# Editing a nanobody against the transcriptional regulator SlyA

Target, SlyA from Coriobacteriales: MVPEDAAGPLFKVINERMQASADADLKEQGLTFAQSQVIVYLIEHAGRALQKEIETSLKVSHPTVSGLVSRLEKNGFVRTWVAEDDRRNKVVELTDKAHDAGDRMRATMRERDRELLAGLDEREQTELIRMLRRIYANVCKQ

Starting binder, a nanobody (VHH): DVQLQESGGGLVQAGGSLRLSCAASGSLSDYLAVGWWRQAPGKEREFVARISIWSGITLADSVKGRFTISIDSAENTLALQMNRLKPEDTAVYYCFAASFRAYWGQGTQVTVSS

Co-folded model of the target and the binder:
């Protein structure tokens, strides 16, 4: 299935498996994939955003995002309010419940990273990271 | 949980370059996203650049091709290389590290004169 001597296909399969594991972890936290995309956006935007910004970035309709945000609020992951200066601007912000879930996600991610590198000794792990940084630089040059 | 301290700001003529650095007391690799935001007088903070475990490197459209973001894991620092600076890049630049809560540095002033 994966060519032994080709880096590109290996990166692809590894990434796909890692993303599947992350999605499973989110499901354990009571989040659908679509809801997790809203959460990721909020994390990447310092915990707070306008709903229309989420709609634009995710390229998802207003009713769909409104439904996702409403479910997240009902489950305590976000809070919302209408911006004082423009009633069309609904603000969405992560809650302390989301912070607690985030701590569990970080712990899980560290464990997944440890499992990813299992079977490599310290020297091998250091060398692997060095090589990956070189490849990263090559990709980002373009 | 993490203390962030920016450096490298200053006054520069249009077309010039600056390199901002952000030192962190805790490991930056423990956070889901790290990056730079900026705030011009009388404006809201605006996104500049981010490294995240989901999206990799993302740059605001206004700085693409001019700014580069990087992490030095050994020094545990986040850097922003700013080239071909314009007067509209004038702002206080803030380092951030985020999980489900964002942590901010104190900011460093960048002033670009025409």
């Amino acid at each position: 299935m994966v060519p032994e001597d080709a880096a590109g296909p290996l990166f692809k399969v590894i990434n796909e498996r890692m993303q599947a594991s992350a999605d499973a972890d989110l499901k354990e936290q009571g989040l659908t994939f679509a809801q997790s995309q809203v959460i990721v956006y909020l994390i990447e935007h310092a915990g707070r955003a306008l709903q229309k910004e989420i709609e634009t970035s995710l390229k998802v309709s207003h009713p769909t995002v409104s439904g996702l945000v409403s479910r997240l609020e009902k489950n305590g992951f976000v809070r919302t309010w209408v911006a004082e200066d423009d009633r069309r601007n609904k603000v969405v912000e992560l809650t302390d419940k989301a912070h607690d879930a985030g701590d569990r996600m970080r712990a899980t991610m560290r464990e997944r990273d440890r499992e990813l590198l299992a079977g490599l000794d310290e020297r091998e792990q250091t060398e692997l990271i060095r090589m990956l940084r070189r490849i990263y630089a090559n990709v980002c040059k373009q | 949980d993490v203390q962030l301290q920016e450096s490298g700001g200053g006054l520069v003529q249009a077309g010039g370059s600056l390199r901002l650095s952000c030192a962190a007391s805790g490991s930056l690799s423990d956070y889901l996203a790290v990056g730079w935001w900026r705030q011009a007088p009388g404006k809201e903070r605006e996104f500049v650049a981010r490294i995240s475990i989901w999206s990799g490197i993302t740059l605001a459209d206004s700085v693409k091709g001019r700014f580069t973001i990087s992490i030095d894991s050994a020094e545990n620092t986040l850097a922003l290389q700013m080239n071909r600076l314009k007067p509209e890049d004038t702002a206080v630049y803030y380092c951030f590290a985020a999980s489900f809560r964002a942590y901010w540095g104190q900011g460093t002033q960048v002033t670009v004169s025409s």

The site is largely helical. The nanobody starts out against a hydrophobic patch formed by the target's Ile39, Val40, Ile43, Met105 and Met109, with Glu44, Asp96 and Arg110 offering charges around it. Residues are numbered sequentially along each chain, not by an antibody scheme.

All structures and outcomes here are computed predictions, plausible but untested by experiment. Each variant is compared with the parent, the best design up to that point.

## S52L + I53R + W54Y

In the binder's CDR2, Ser52 hydrogen-bonds to the target's Glu44, Ile53 grazes Met109, and Trp54 lies against Val40, Ile43 and Glu44. The variant is a predicted loss, and the model cannot place it reliably. Removing the serine hydroxyl may contribute, but the three edits cannot be separated.

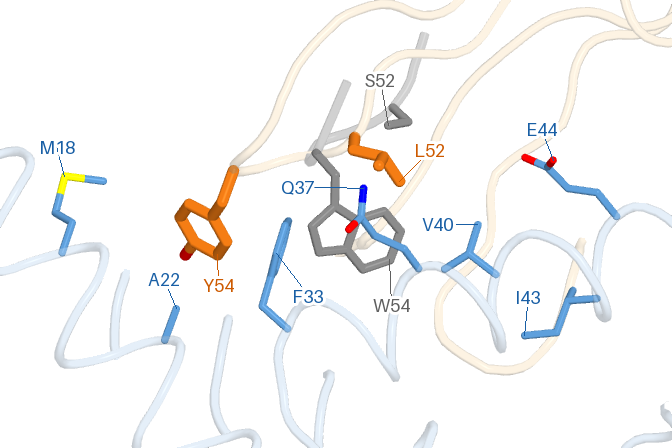
W54Y and S52L near the target's Val40, Ile43 and Glu44, with old side chains in gray, new ones in orange and target residues in blue. These views use one predicted model apiece and draw its polar contacts as dashes; the text follows the consensus of the predictions, so the two can differ.

## Y31D + S55L

Tyr31 in CDR1 brushes the target's Arg106, while Ser55 in CDR2 makes another hydrogen bond to Glu44. A large predicted loss follows, with no trustworthy pose. Leucine's side chain cannot donate a hydrogen bond to a carboxylate, which is one possible cause, though the new aspartate could also matter.

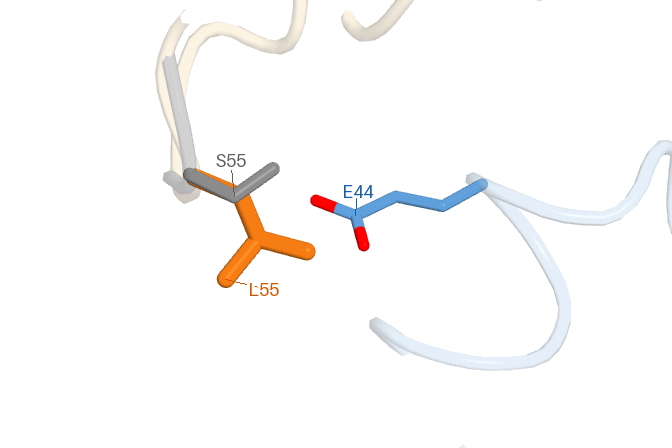
S55L, overlaid on the parent's pose, beside the target's Glu44.

## S52Y + S99K

These edits replace Ser52, a partner of the target's Glu44, and CDR3's Ser99, which only skims Ile43 and Arg106. The predicted loss is large, and the binding mode is uncertain. Tyrosine may be too bulky for the serine's place, and lysine may be repelled by Arg106.

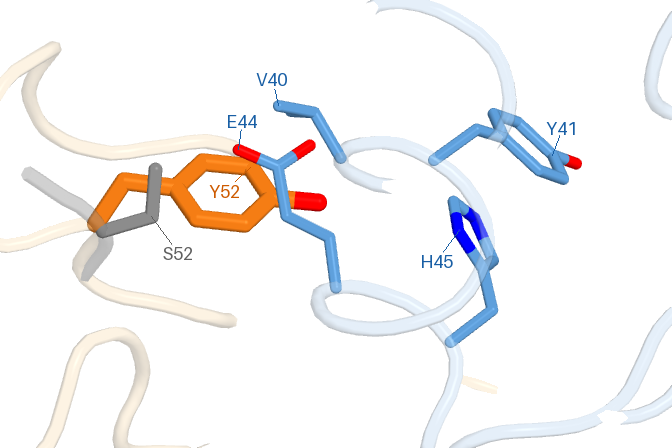
S52Y, overlaid on the parent's pose, near the target's Val40, Tyr41, Glu44 and His45.

## L32F

Leu32 in CDR1 rests on the target's Ile43 and Met109. This single edit gives a predicted gain and makes a new parent. Phe32 keeps both contacts and adds Met105, while the binder's Ala98 now meets Ile43. The broader ring probably fills the hydrophobic patch better, and flexible methionine side chains fit well around aromatic rings.

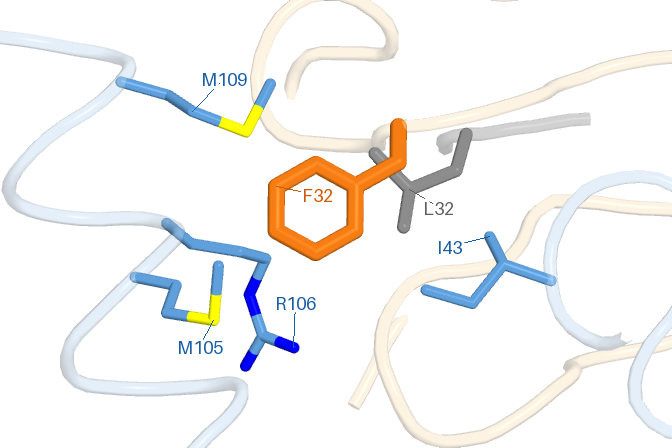
L32F among the target's Ile43, Met105, Arg106 and Met109.

## D30N + F100N

Asp30 in CDR1 touches the target's Arg106 and forms a salt bridge with Arg110. Phe100 in CDR3 sits in a pocket that includes Ile39, Ile43, Phe77, Ala98, Gly102 and Met105.

The result is a predicted loss. The pose shifts, Asn30 has only a backbone hydrogen bond to Arg106, and Asn100 leaves the pocket for the target's Asp103. Emptying a nonpolar pocket is the likelier cost, although the salt bridge goes too.

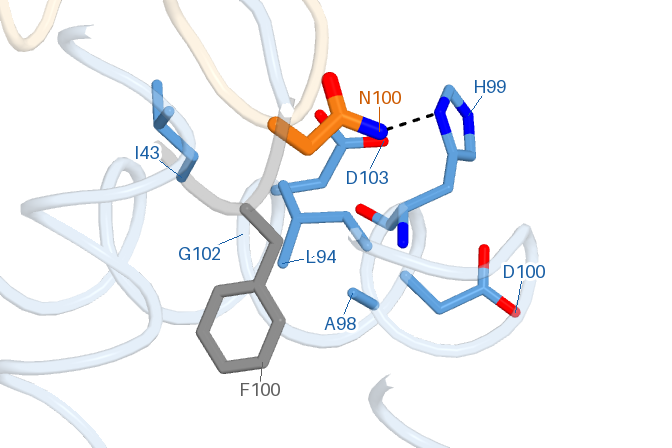
F100N with the target's Ile43, Leu94, Ala98, Gly102 and Asp103.

## A33V + I57D

Ala33 in CDR1 hardly reaches the target's Ile43 and Glu44, and Ile57 in CDR2 leans on Tyr136. Together the edits bring a predicted gain, and both are carried forward.

Val33 sits firmly against Ile43 and Glu44, and Asp57 hydrogen-bonds to Tyr136. The binder's Phe32 also reaches Arg106 and its Arg50 forms a salt bridge with Glu44, while a few other contacts lapse. Valine plausibly fills a small gap, but either edit could account for the gain.

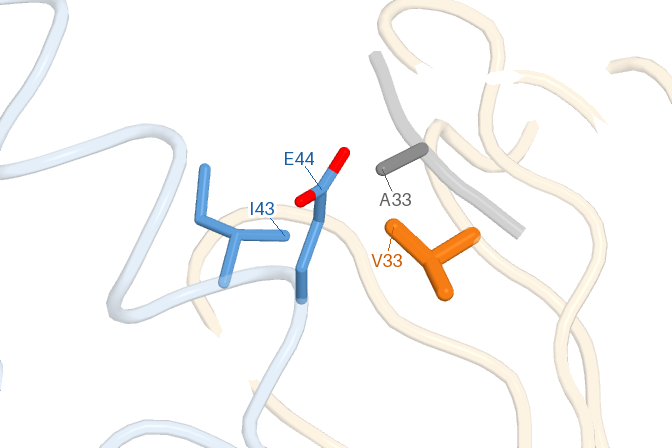
A33V beside the target's Ile43 and Glu44.

## Y31M + R101L

Tyr31 has only its light contact with the target's Arg106, whereas Arg101 in CDR3 forms a salt bridge with Asp96 and touches His99. This pair produces a predicted loss. Met31 finds no lasting partner, and Leu101 retains only His99. Losing the charge pair is a reasonable explanation, though neither edit is tested alone.

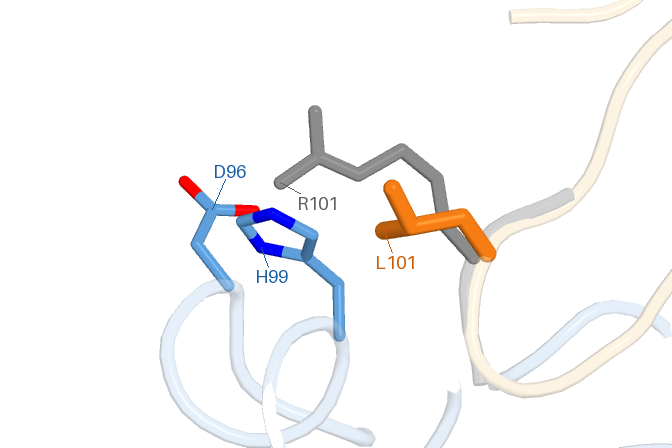
R101L near the target's Asp96 and His99.

## S52R + W54Y + G56A

All three edits fall in CDR2. Ser52 bonds to the target's Glu44, Trp54 covers Val40, Ile43 and Glu44, and Gly56 has no consistent contact. The outcome is a large predicted loss, without a dependable pose.

Arginine could in principle pair with Glu44, but may not fit here. Every larger residue tried at position 52 has accompanied a loss, always alongside other edits. Replacing glycine might also strain the loop.

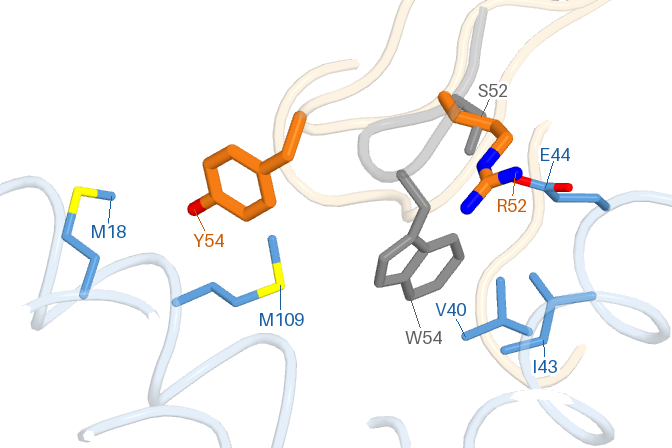
W54Y and S52R, overlaid on the parent's pose, near the target's Val40, Ile43, Glu44 and Met109.

## W54Y + F96K

The edit at Trp54, which lies over the target's Val40, Ile43 and Glu44, is now paired with one at Phe96, a CDR3 residue without a regular target partner. The variant suffers a large predicted loss and cannot be positioned with confidence. Contacts do not explain this, though a charge at the base of CDR3 might disturb the nanobody's own packing.

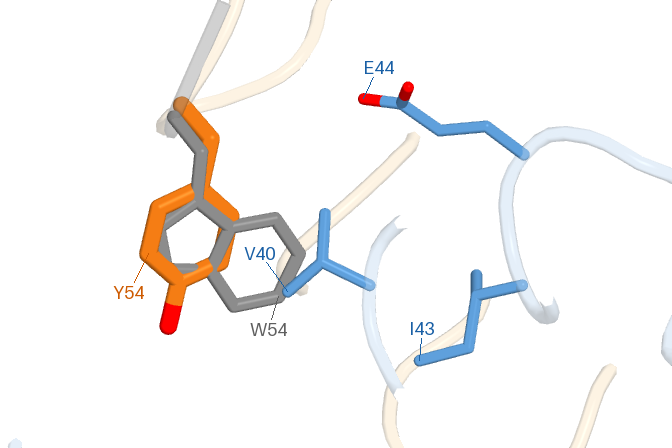
W54Y with the target's Val40, Ile43 and Glu44.

## F96L + S99I + F100W

In CDR3, Phe96 makes no persistent contact, Ser99 touches the target's Arg106, and Phe100 occupies the pocket between Ile39, Ile43, Ala98, Gly102 and Met105. The combination yields a predicted gain and becomes the parent.

Leu96 meets the target's Ala46, and Ile99 spans Gly102 and Arg106. Trp100 gives up Ile43 but keeps the other pocket contacts and reaches Phe77 and Leu94. More nonpolar surface is probably buried, helped by the room that Gly102 leaves for having no side chain. The credit belongs to the set as a whole.

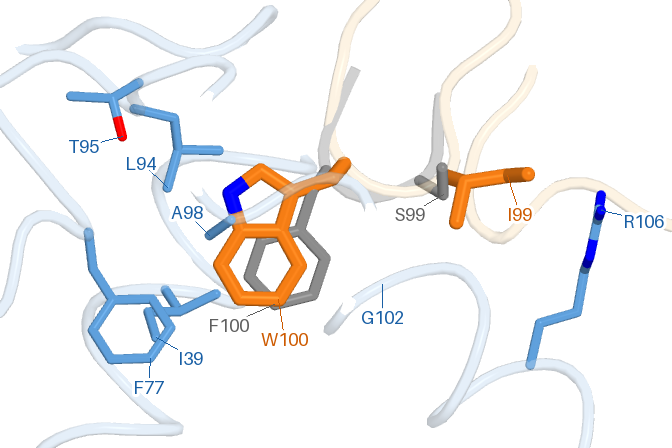
F100W and S99I among the target's Ile39, Phe77, Leu94, Ala98, Gly102 and Arg106.

## D30Q + R50Y + I53V

Asp30 pairs with the target's Arg110 and touches Arg106. In CDR2, Arg50 hydrogen-bonds to the backbone of Glu44, and Ile53 rests on Met109. The prediction is essentially unchanged, so the parent stays.

Gln30 and Val53 have only faint contact with those partners. Tyr50 hydrogen-bonds to Glu44 and adds His45, and the binder's Trp100 gains a hydrogen bond to the backbone of Thr95. These changes may offset one another.

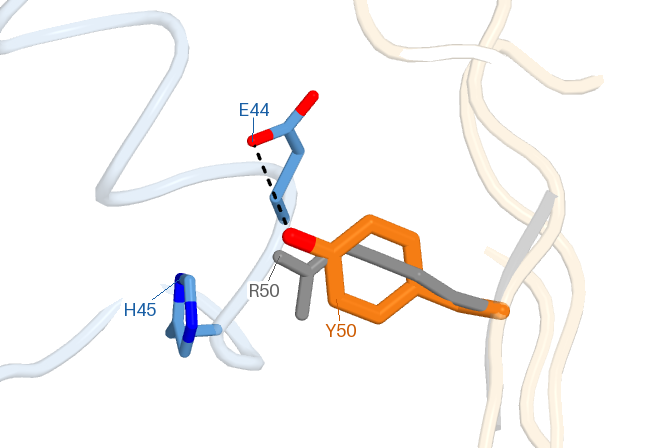
R50Y beside the target's Glu44 and His45.

## Y31S + F32I + R101Q

In this parent, Tyr31 skims the target's Arg106, and Arg101 is only loosely in touch with Asp96 and His99. Phe32 is nestled against Ile43, Met105, Arg106 and Met109. A large predicted loss results.

Ser31 has no stable contact, Gln101 hydrogen-bonds to His99, and Ile32 keeps just a trace of Ile43. The binder also loses its Ile53 contact with Met109, its Asp57 bond to Tyr136 and its Trp100 contact with Leu94. The missing ring at position 32 is the leading suspect, since phenylalanine alone improved on leucine there.

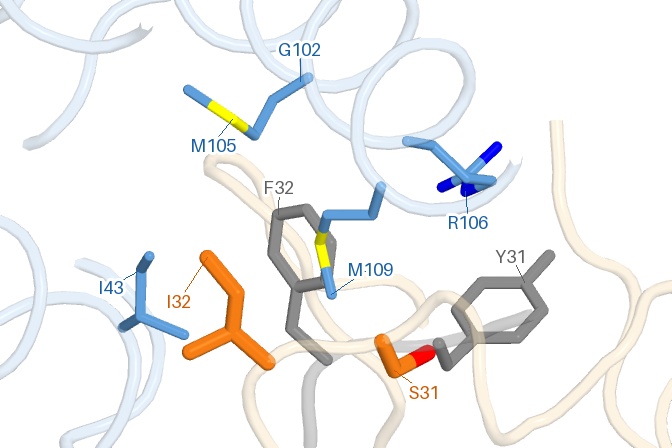
F32I and Y31S near the target's Ile43, Met105, Arg106 and Met109.

## G56Q

Gly56 in CDR2 passes close to the target's Tyr136. The edit brings neither a predicted gain nor a loss, and is not kept. Gln56 only brushes Tyr136 and Cys140, suggesting a rim position that can accept a side chain but has little use for this one.

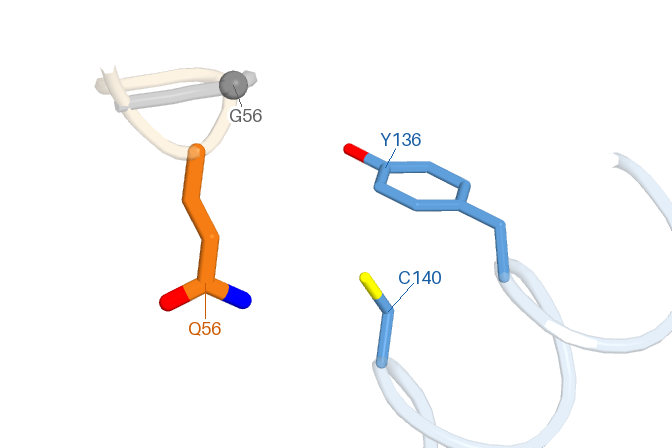
G56Q near the target's Tyr136 and Cys140.

## W54Y

Trp54, still against the target's Val40, Ile43 and Glu44, is now edited alone. The variant is predicted to be level with the parent, which is retained.

Tyr54 holds Val40 and Ile43 but not Glu44, with minor changes around the binder's Phe32 and Trp100. Either ring seems adequate. This points to the accompanying edits in the earlier losses involving W54Y, although those variants had different parents.

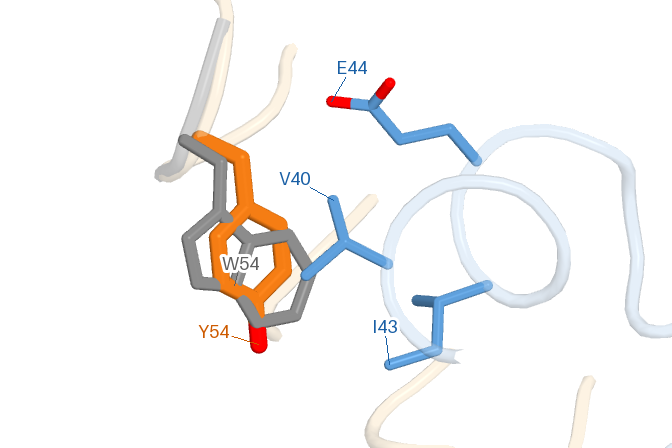
W54Y beside the target's Val40, Ile43 and Glu44.

## D30Q + Y31F

Asp30 contacts the target's Arg106 and Arg110, while Tyr31 just reaches Arg106. There is no clear predicted change, and the parent stands. Gln30 lies against Arg106 and makes a backbone hydrogen bond with it, and Phe31 has no steady partner. Two neutral results with glutamine suggest that the Arg110 salt bridge is replaceable.

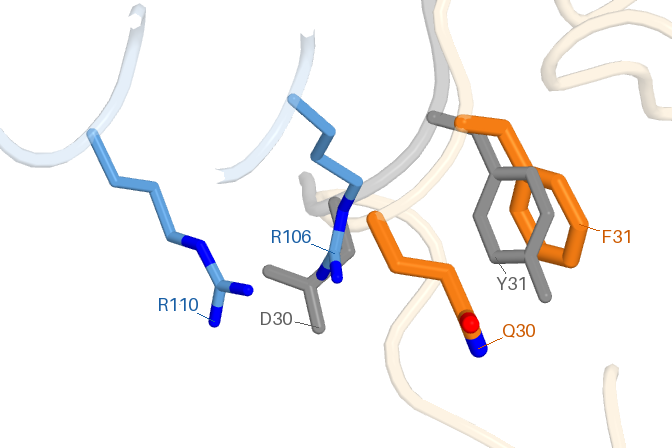
D30Q and Y31F near the target's Arg106 and Arg110.

## The resulting design

The best design carries L32F + A33V + I57D + F96L + S99I + F100W. It shows a large predicted gain over the start, with moderate confidence in the modelled interface.

Final sequence: DVQLQESGGGLVQAGGSLRLSCAASGSLSDYFVVGWWRQAPGKEREFVARISIWSGDTLADSVKGRFTISIDSAENTLALQMNRLKPEDTAVYYCLAAIWRAYWGQGTQVTVSS

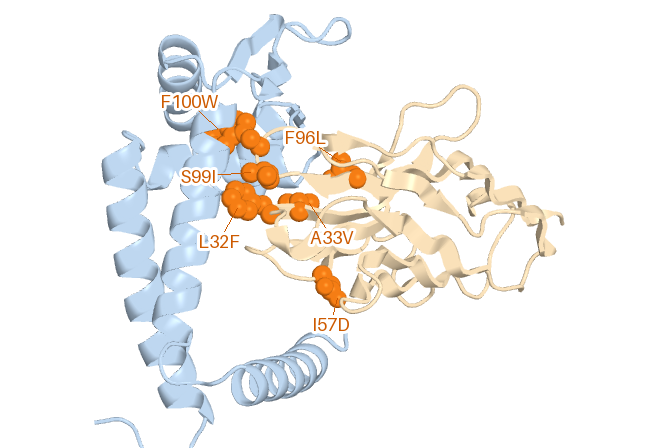
The whole final complex, with the target in pale blue, the binder in pale orange and side chains that differ from the start as orange spheres.

## What this target wants from a binder

The predictions favor aromatic side chains at three binder positions. Phenylalanine at 32, against the target's Ile43, Met105 and Met109, is the one gain traced to a single edit. Tryptophan at 100 fills the pocket lined by Ile39, Phe77, Leu94 and Gly102, and either tryptophan or tyrosine at 54 covers Val40 and Ile43. Val33, Leu96 and Ile99 add nonpolar contact, and Asp57 bonds to Tyr136, though these are supported only in combination.

Around the target's Glu44, the predictions favor keeping small hydrogen-bond donors at binder positions 52 and 55. Positions 30, 50 and 56 appear more forgiving. On the evidence of combined edits, they disfavor larger residues at 52 and 55, isoleucine at 32, a small polar residue at 100, and lysine at 96 or 99. Both variants that replace the binder's Arg101 also show predicted losses, so keeping it is the cautious choice.